# Editing a nanobody against a Halolactibacillus DUF3006 protein

The surface covered by the nanobody had two main parts: a set of strands mixing hydrophobic and charged side chains, and a helix with exposed isoleucine, methionine and leucine, followed by an arginine-rich tail. It belonged to a DUF3006 domain-containing protein from Halolactibacillus. All structures and outcomes here were computed, and none was tested experimentally.

Target sequence: MKTVAVIDRFSDQDTAVILVESVQKEFVVKQAELPQEAKPNDYLDVEIIGQTLRIIGINHEETSSRKTSIQDKMAKLRAKNSGVSRRRR

Starting nanobody: QVQLVESGGGLVQAGGSLRLSCAASGIILLLYKVGWYRQAPGKERELVAGIDVLLGFKYYADSVKGRFTISRDNAKNTVYLQMNSLKPEDTAVYYCAARDYFDPDYEYWGQGTQVTVSS

In silico complex, binder last:
Amino acid sequence: MKTVAVIDRFSDQDTAVILVESVQKEFVVKQAELPQEAKPNDYLDVEIIGQTLRIIGINHEETSSRKTSIQDKMAKLRAKNSGVSRRRR
Amino acid sequence: QVQLVESGGGLVQAGGSLRLSCAASGIILLLYKVGWYRQAPGKERELVAGIDVLLGFKYYADSVKGRFTISRDNAKNTVYLQMNSLKPEDTAVYYCAARDYFDPDYEYWGQGTQVTVSS
């Protein structure tokens, strides 16, 4: 099954966590399976084969579209909840 | 000061239910990637469930899918984990974590709540 996924984070032992919305699952892959330029919050075209994930490549259109949507939603939430702030640790 | 406080753990018989809460102060939790993780003695910490409120989806480890439900309360700055059909294998300390969408260096962890499932 071919679908879109998102890189959630890089994790220990040179792995990455990939989230696939269509099946509500996370997958763990080796970072070496990702395109070299890939980073957290990038969207990927993927294929689900049984319980494994094959990385096709970065979906730049979905990455850009989702980033804009998230920024817009965050701006609306902050305007509605004025006086609440994010803090750097 | 940001704090995440887990609550709702305890001792329960197999087949029972518990509801965990993760209440936050110092941040709007619903603007973060929020997940529940667990760690049993001698084992690595593992994801249980996550909710990405801004992306609009929830996700689960295979071992809990269909039994556990992650949710949020829009008014209470709180994320929940409803745990049904509990098994002894679910025994662990459960941690709530919140991670920033854009900067992975901004991540917060609670101190954990113990869940013990007796057979």

Residues are numbered sequentially along each chain, without an antibody numbering scheme. Each step edited the parent sequence, meaning the best design so far, and its edits were carried forward only if they improved on it. Edited positions always belong to the binder.

## The strand face and its borders

Step 1 changed F to W at position 57 in CDR2 and F to E at position 102 in CDR3. F57 had rested on target L19 and E21, and F102 on target I70, Q71 and M74. The pair was computed to be unfavorable, and the variant could not be placed reliably. A charge beside the hydrophobic helix may have been costly, as may the larger ring.

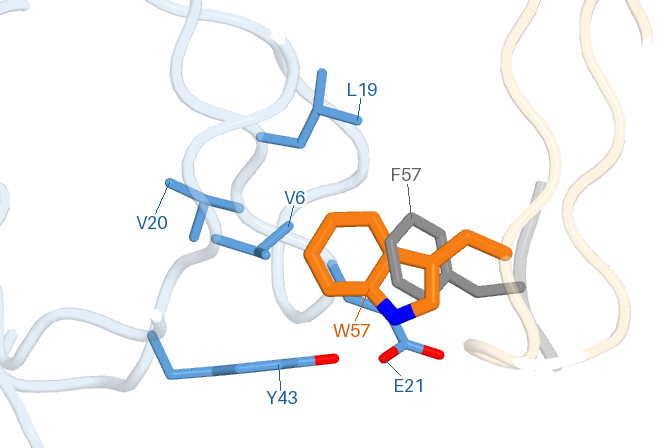
F to W at position 57 near target L19 and E21, with the old side chain gray, the new one orange and target residues blue. Dashes in these pictures mark polar contacts in a single prediction; the text follows the consensus of the predictions, so the two can differ.

In step 2, L became T at position 55 and R became Y at position 99. L55 had only grazed target E21, Y43, R66 and I70, while R99 formed a salt bridge with target D8, close to the like-charged target R9. This variant underperformed in silico. Its pose was uncertain, but tyrosine could not have supplied the charge for that bridge.

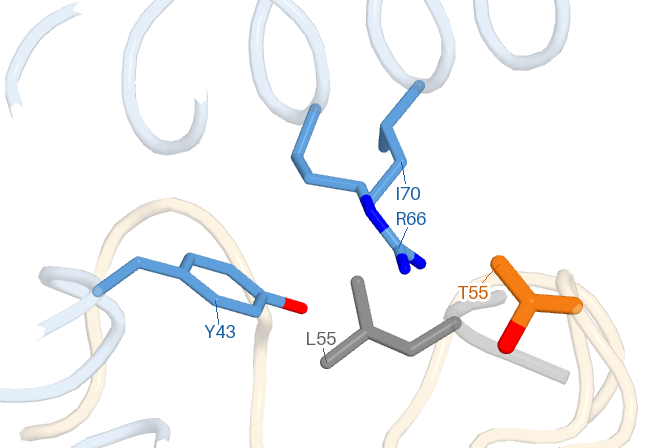
L to T at position 55, with target Y43, R66 and I70.

Step 3 made two CDR2 edits, F to I at position 57, over target L19 and E21, and K to A at position 58, which had brushed target Q24. Together they were predicted to diminish binding. No dependable pose emerged to show whether the branched isoleucine or the lost lysine mattered.

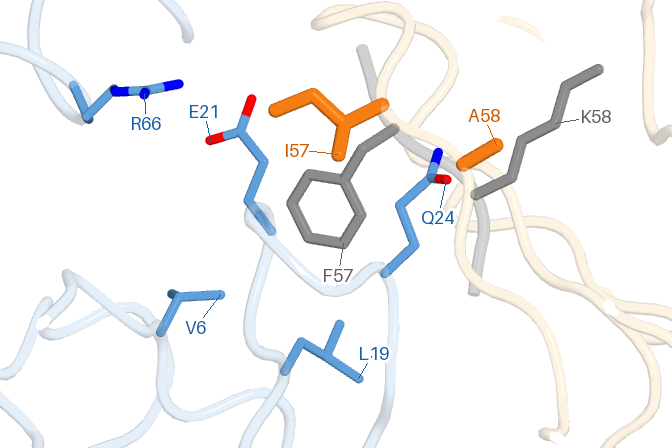
F to I at position 57 and K to A at position 58, with target L19, E21 and Q24.

Step 4 paired F to H at position 57, again over target L19 and E21, with E to N at position 107, which had lain against target R89. The result was expected to be a weaker binder, with no settled placement. A more polar ring and less negative charge beside the basic tail were both plausible costs.

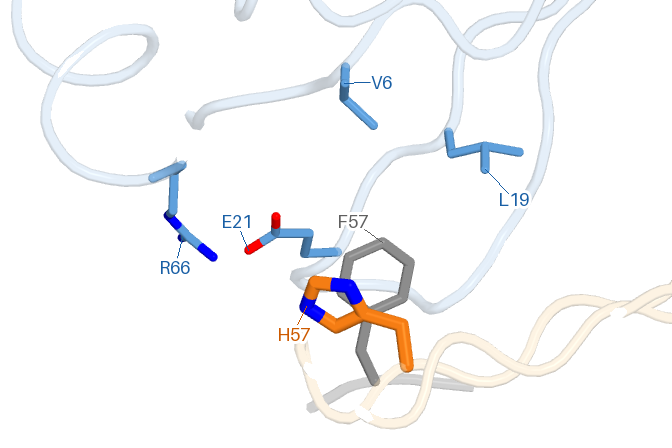
F to H at position 57, with target V6, L19, E21 and R66.

Step 5 changed I to L at position 27, a CDR1 residue just reaching target S85, and D to N at position 100, which had formed a salt bridge with target R86. The edits were computed to be strongly unfavorable, and the binding mode became unclear. Asparagine keeps aspartate's shape without its charge, making the bridge a suspect, although neither edit was tested alone.

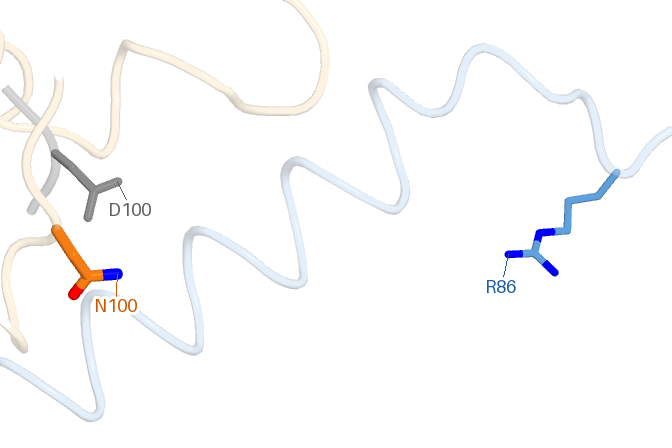
D to N at position 100, with target R86.

In step 6, K became R at position 33 and Y became M at position 59. K33 had made a salt bridge with target D8 and a hydrogen bond to target N41, and Y59 had covered target L19, Q24 and K25. Binding was predicted to diminish. With no trustworthy pose, the explanation remained an inference: arginine preserves charge but alters hydrogen-bond geometry, and methionine lacks a broad, flat face.

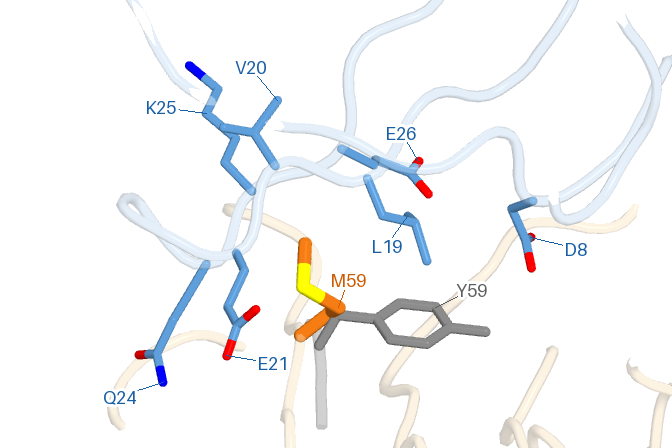
Y to M at position 59, with target L19, Q24, K25 and E26.

## The helix and the basic tail

Step 7 edited CDR3, with Y to W at position 101 and Y to R at position 106. Y101 had touched target I70 and hydrogen-bonded through its backbone to target N41, while Y106 leaned on target R87 and R88. The variant underperformed in silico and had no well-defined pose. Another arginine among the target's arginines may have been repelled, or tryptophan may have been too bulky.

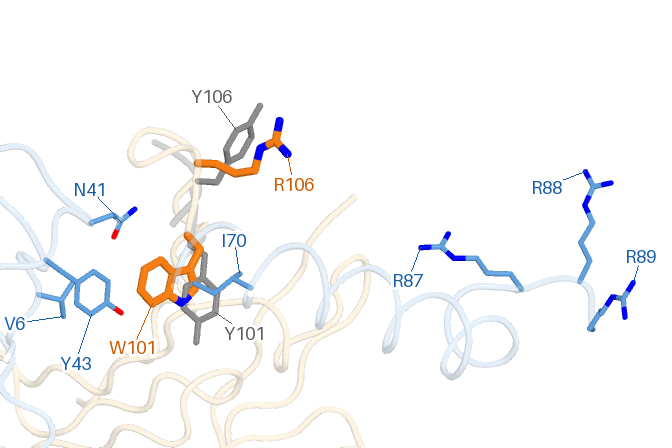
Y to W at position 101 and Y to R at position 106, with target N41, I70, R87 and R88.

Step 8 combined L to K at position 54 with K to L at position 58. L54 had nestled against target I70, K73 and M74, whereas K58 only skimmed target Q24. This design was expected to be a much weaker binder. Its placement was unreliable, but lysine at position 54 would probably bring charge into a hydrophobic contact, next to a target lysine.

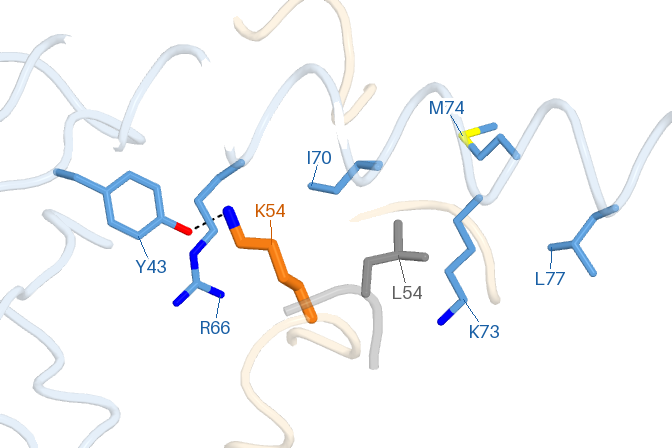
L to K at position 54, with target I70, K73 and M74.

Step 9 changed D to P at position 100, the partner of target R86, and Y to K at position 101, which had contacted target N41 and I70. The pair was predicted to diminish binding sharply, leaving the pose unresolved. Proline removes the acid and restricts the backbone, while lysine trades a ring for a positive charge near a basic helix. Either could have hurt.

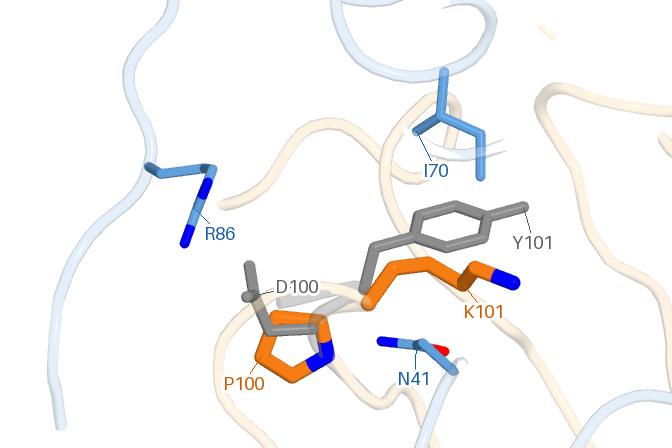
D to P at position 100 and Y to K at position 101, laid onto the parent's pose, with target N41, I70 and R86.

Step 10 introduced R to S at position 99 and E to Q at position 107, residues that had bridged to target D8 and lain against target R89, respectively. The combination was computed to be unfavorable. No convincing placement was found, though both edits removed a charge complementary to a target neighbor.

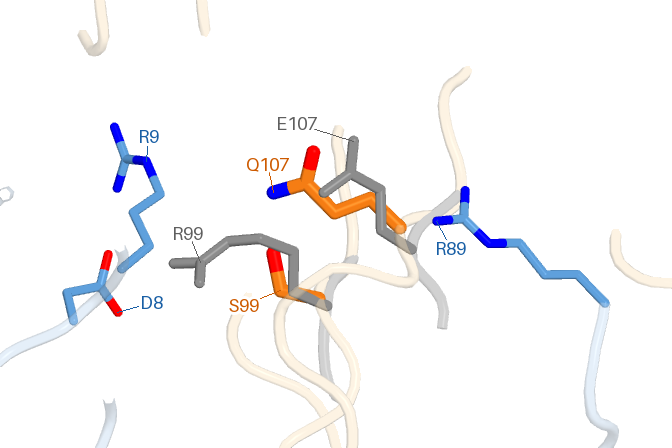
R to S at position 99 and E to Q at position 107, laid onto the parent's pose, with target D8, R9 and R89.

In step 11, L became Y at position 31, where CDR1 met target L77, and D became Q at position 100, opposite target R86. The variant was expected to be a weaker binder, and its pose was doubtful. Every replacement of D100 had now accompanied a setback, suggesting a role for the aspartate, although tyrosine might also have crowded the helix.

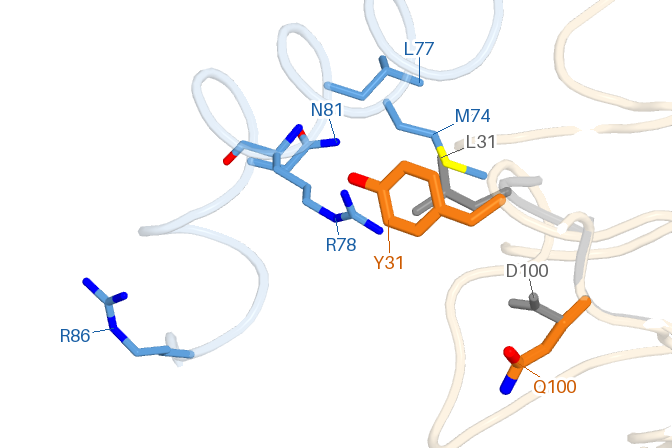
L to Y at position 31 and D to Q at position 100, with target M74, L77, N81 and R86.

Step 12 made two conservative edits, I to L at position 28, against target N81 and V84, and Y to F at position 59, against target L19, Q24 and K25. It underperformed in silico, without a reliable complex to inspect. Both replacements tried for Y59 lacked its hydroxyl, but the altered branching at position 28 could equally have mattered here.

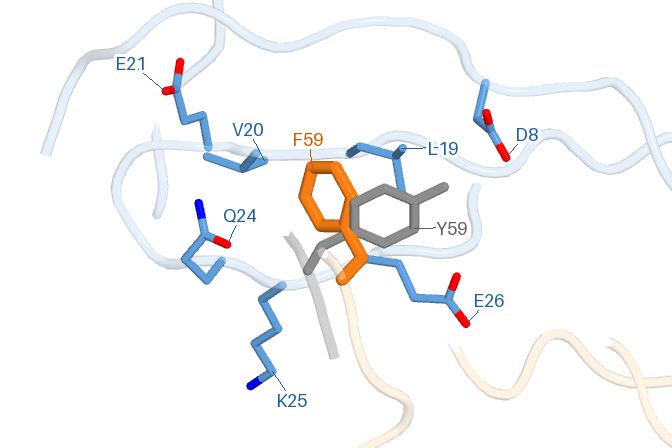
Y to F at position 59, with target L19, Q24, K25 and E26.

## In and around CDR2

Step 13 changed V to T at position 34 and V to G at position 53. Neither valine had made lasting contact with the target. The edits were computed to be about neutral and were not kept. The new residues also stayed clear of the target, which probably explained the tolerance, while framework K65 gained contact with target Q24.

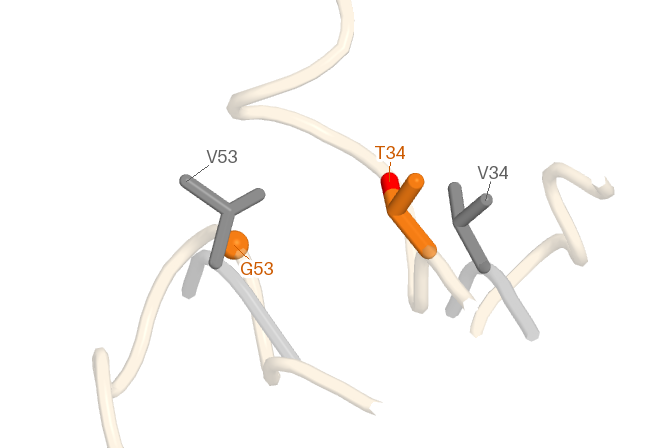
V to T at position 34 and V to G at position 53, with no target residue close enough to draw.

Step 14 tried F to M at position 57, over target L19 and E21, with P to L at position 104, at the fringe of target R89. Binding was predicted to diminish, and the pose was indeterminate. Methionine may have fitted poorly, or removing proline may have loosened CDR3.

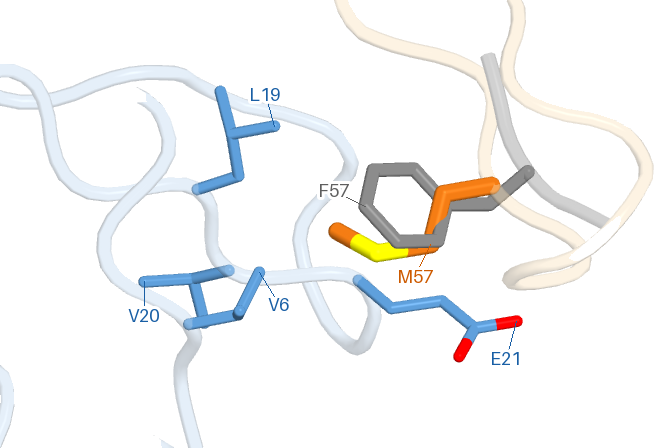
F to M at position 57, with target V6, L19 and E21.

Step 15 joined V to W at position 53, which had no lasting target contact, with F to N at position 57, on target L19 and E21. The variant performed about like the parent sequence in silico and was set aside. The pose shifted, and W53 remained out of contact. N57 touched and hydrogen-bonded to target E21, which binder Y59 now also reached. Binder F102 gained a backbone hydrogen bond to target N41 and contact with target K67. These gains may have offset the lost contact between position 57 and target L19.

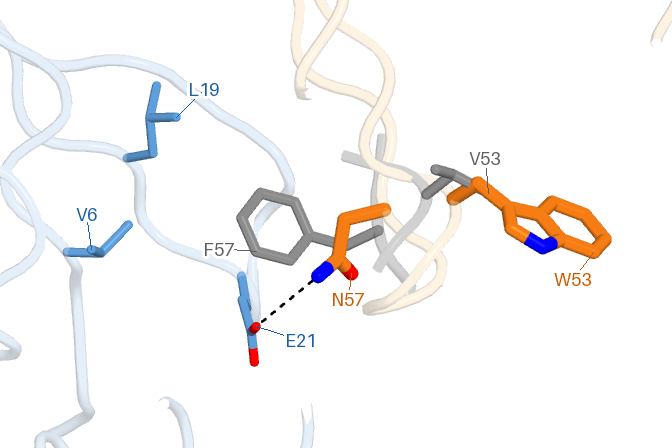
V to W at position 53 and F to N at position 57, with target V6, L19 and E21.

In step 16, G became K at position 26 and L became A at position 55. G26 had grazed target S85, and L55 had lightly touched target E21, Y43, R66 and I70. The pair was predicted to boost binding, and this variant replaced the starting design as the parent sequence. K26 made no persistent contact, but the backbone of A55 hydrogen-bonded to target R66. The very small side chain may have allowed a closer approach, although its effect was not isolated.

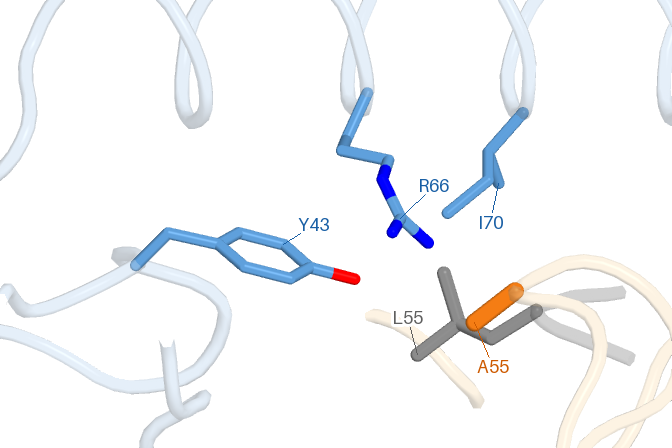
L to A at position 55, with target Y43, R66 and I70.

## Where the loops meet the helix and strands

Step 17 changed L to E at position 30 and F to Y at position 102. In the new parent sequence, these residues rested on target L77 and M74, respectively. The result was expected to be a much stronger binder, and both edits were carried forward. E30 and Y102 kept the same partners, so the contacts did not explain the gain. Glutamate may have suited the helix's positive charge, while tyrosine retained the ring that step 1 had removed.

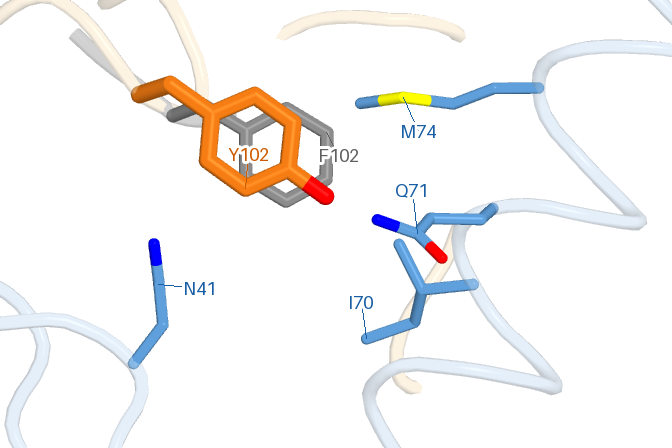
F to Y at position 102, with target N41, I70, Q71 and M74.

Step 18 made I to L at position 28, against target N81, and L to H at position 31, against target M74 and L77. The edits were computed to be highly unfavorable and were dropped. L28 now only brushed target N81, while H31 still met both hydrophobic residues. A looser fit at position 28 and a polar ring in place of leucine could each have contributed, consistent with steps 12 and 11.

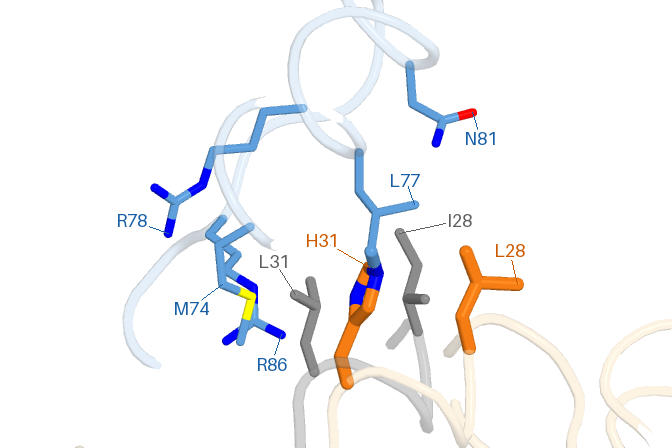
I to L at position 28 and L to H at position 31, with target M74, L77 and N81.

Step 19 changed D to L at position 52, which had no stable target contact, and F to L at position 57, then lying on target V6, L19 and E21. The variant outperformed the parent sequence in silico and took its place. L52 reached target L19, and L57 kept target L19 and E21 while losing V6. The leucines may have covered this patch better together, and removing an aspartate from an acidic neighborhood may also have helped.

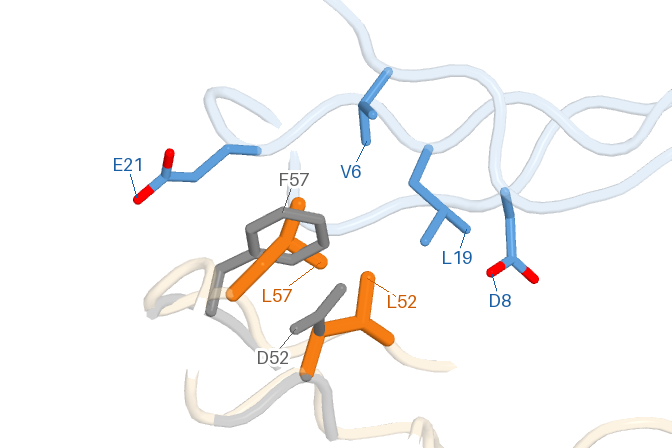
D to L at position 52 and F to L at position 57, with target V6, D8, L19 and E21.

## The interface as a whole

The best design came from step 19 and carried K26, E30, L52, A55, L57 and Y102. It had a confidently modelled interface and was expected to be a much stronger binder than the starting nanobody.

Final nanobody: QVQLVESGGGLVQAGGSLRLSCAASKIILELYKVGWYRQAPGKERELVAGILVLAGLKYYADSVKGRFTISRDNAKNTVYLQMNSLKPEDTAVYYCAARDYYDPDYEYWGQGTQVTVSS

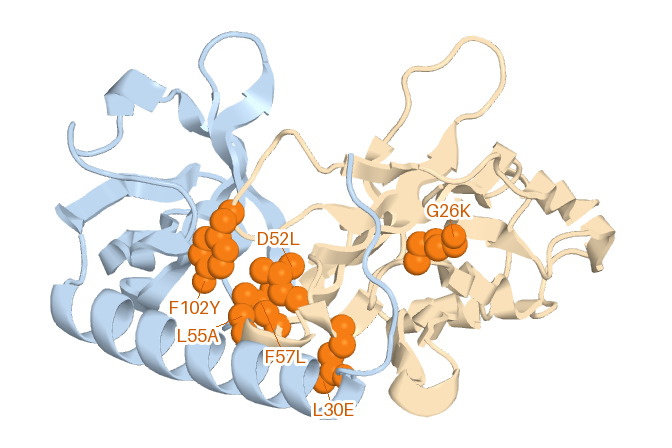
The final complex, with the target pale blue, the binder pale orange and side chains that differ from the start as orange spheres.

The predictions favored hydrophobic cover for two target patches. On the helix, binder L54, L31, Y101 and Y102 surrounded target M74, with L54 also reaching I70 and L31 reaching L77. Binder I28 met target N81, and an acid suited position 30. On the strands, binder L52, L57 and Y59 shared target L19. Position 57 did not need a ring, but its outcome varied with the replacement and the accompanying edit.

Polar contacts framed these patches. Binder K33 engaged target D8 and N41, and D62 paired with target K25. The backbones of binder A55, Y60 and Y101 hydrogen-bonded to target R66, Q24 and N41, respectively. The predictions also favored keeping binder R99 and D100, although their original salt bridges were absent from the final model.

Changes to avoid, according to the predictions, included charges at binder positions 54, 101 and 102, rings at position 31, added positive charge facing the tail, and even conservative replacements of I28, K33 or Y59. Because edits always came in pairs, each of these preferences remained an inference.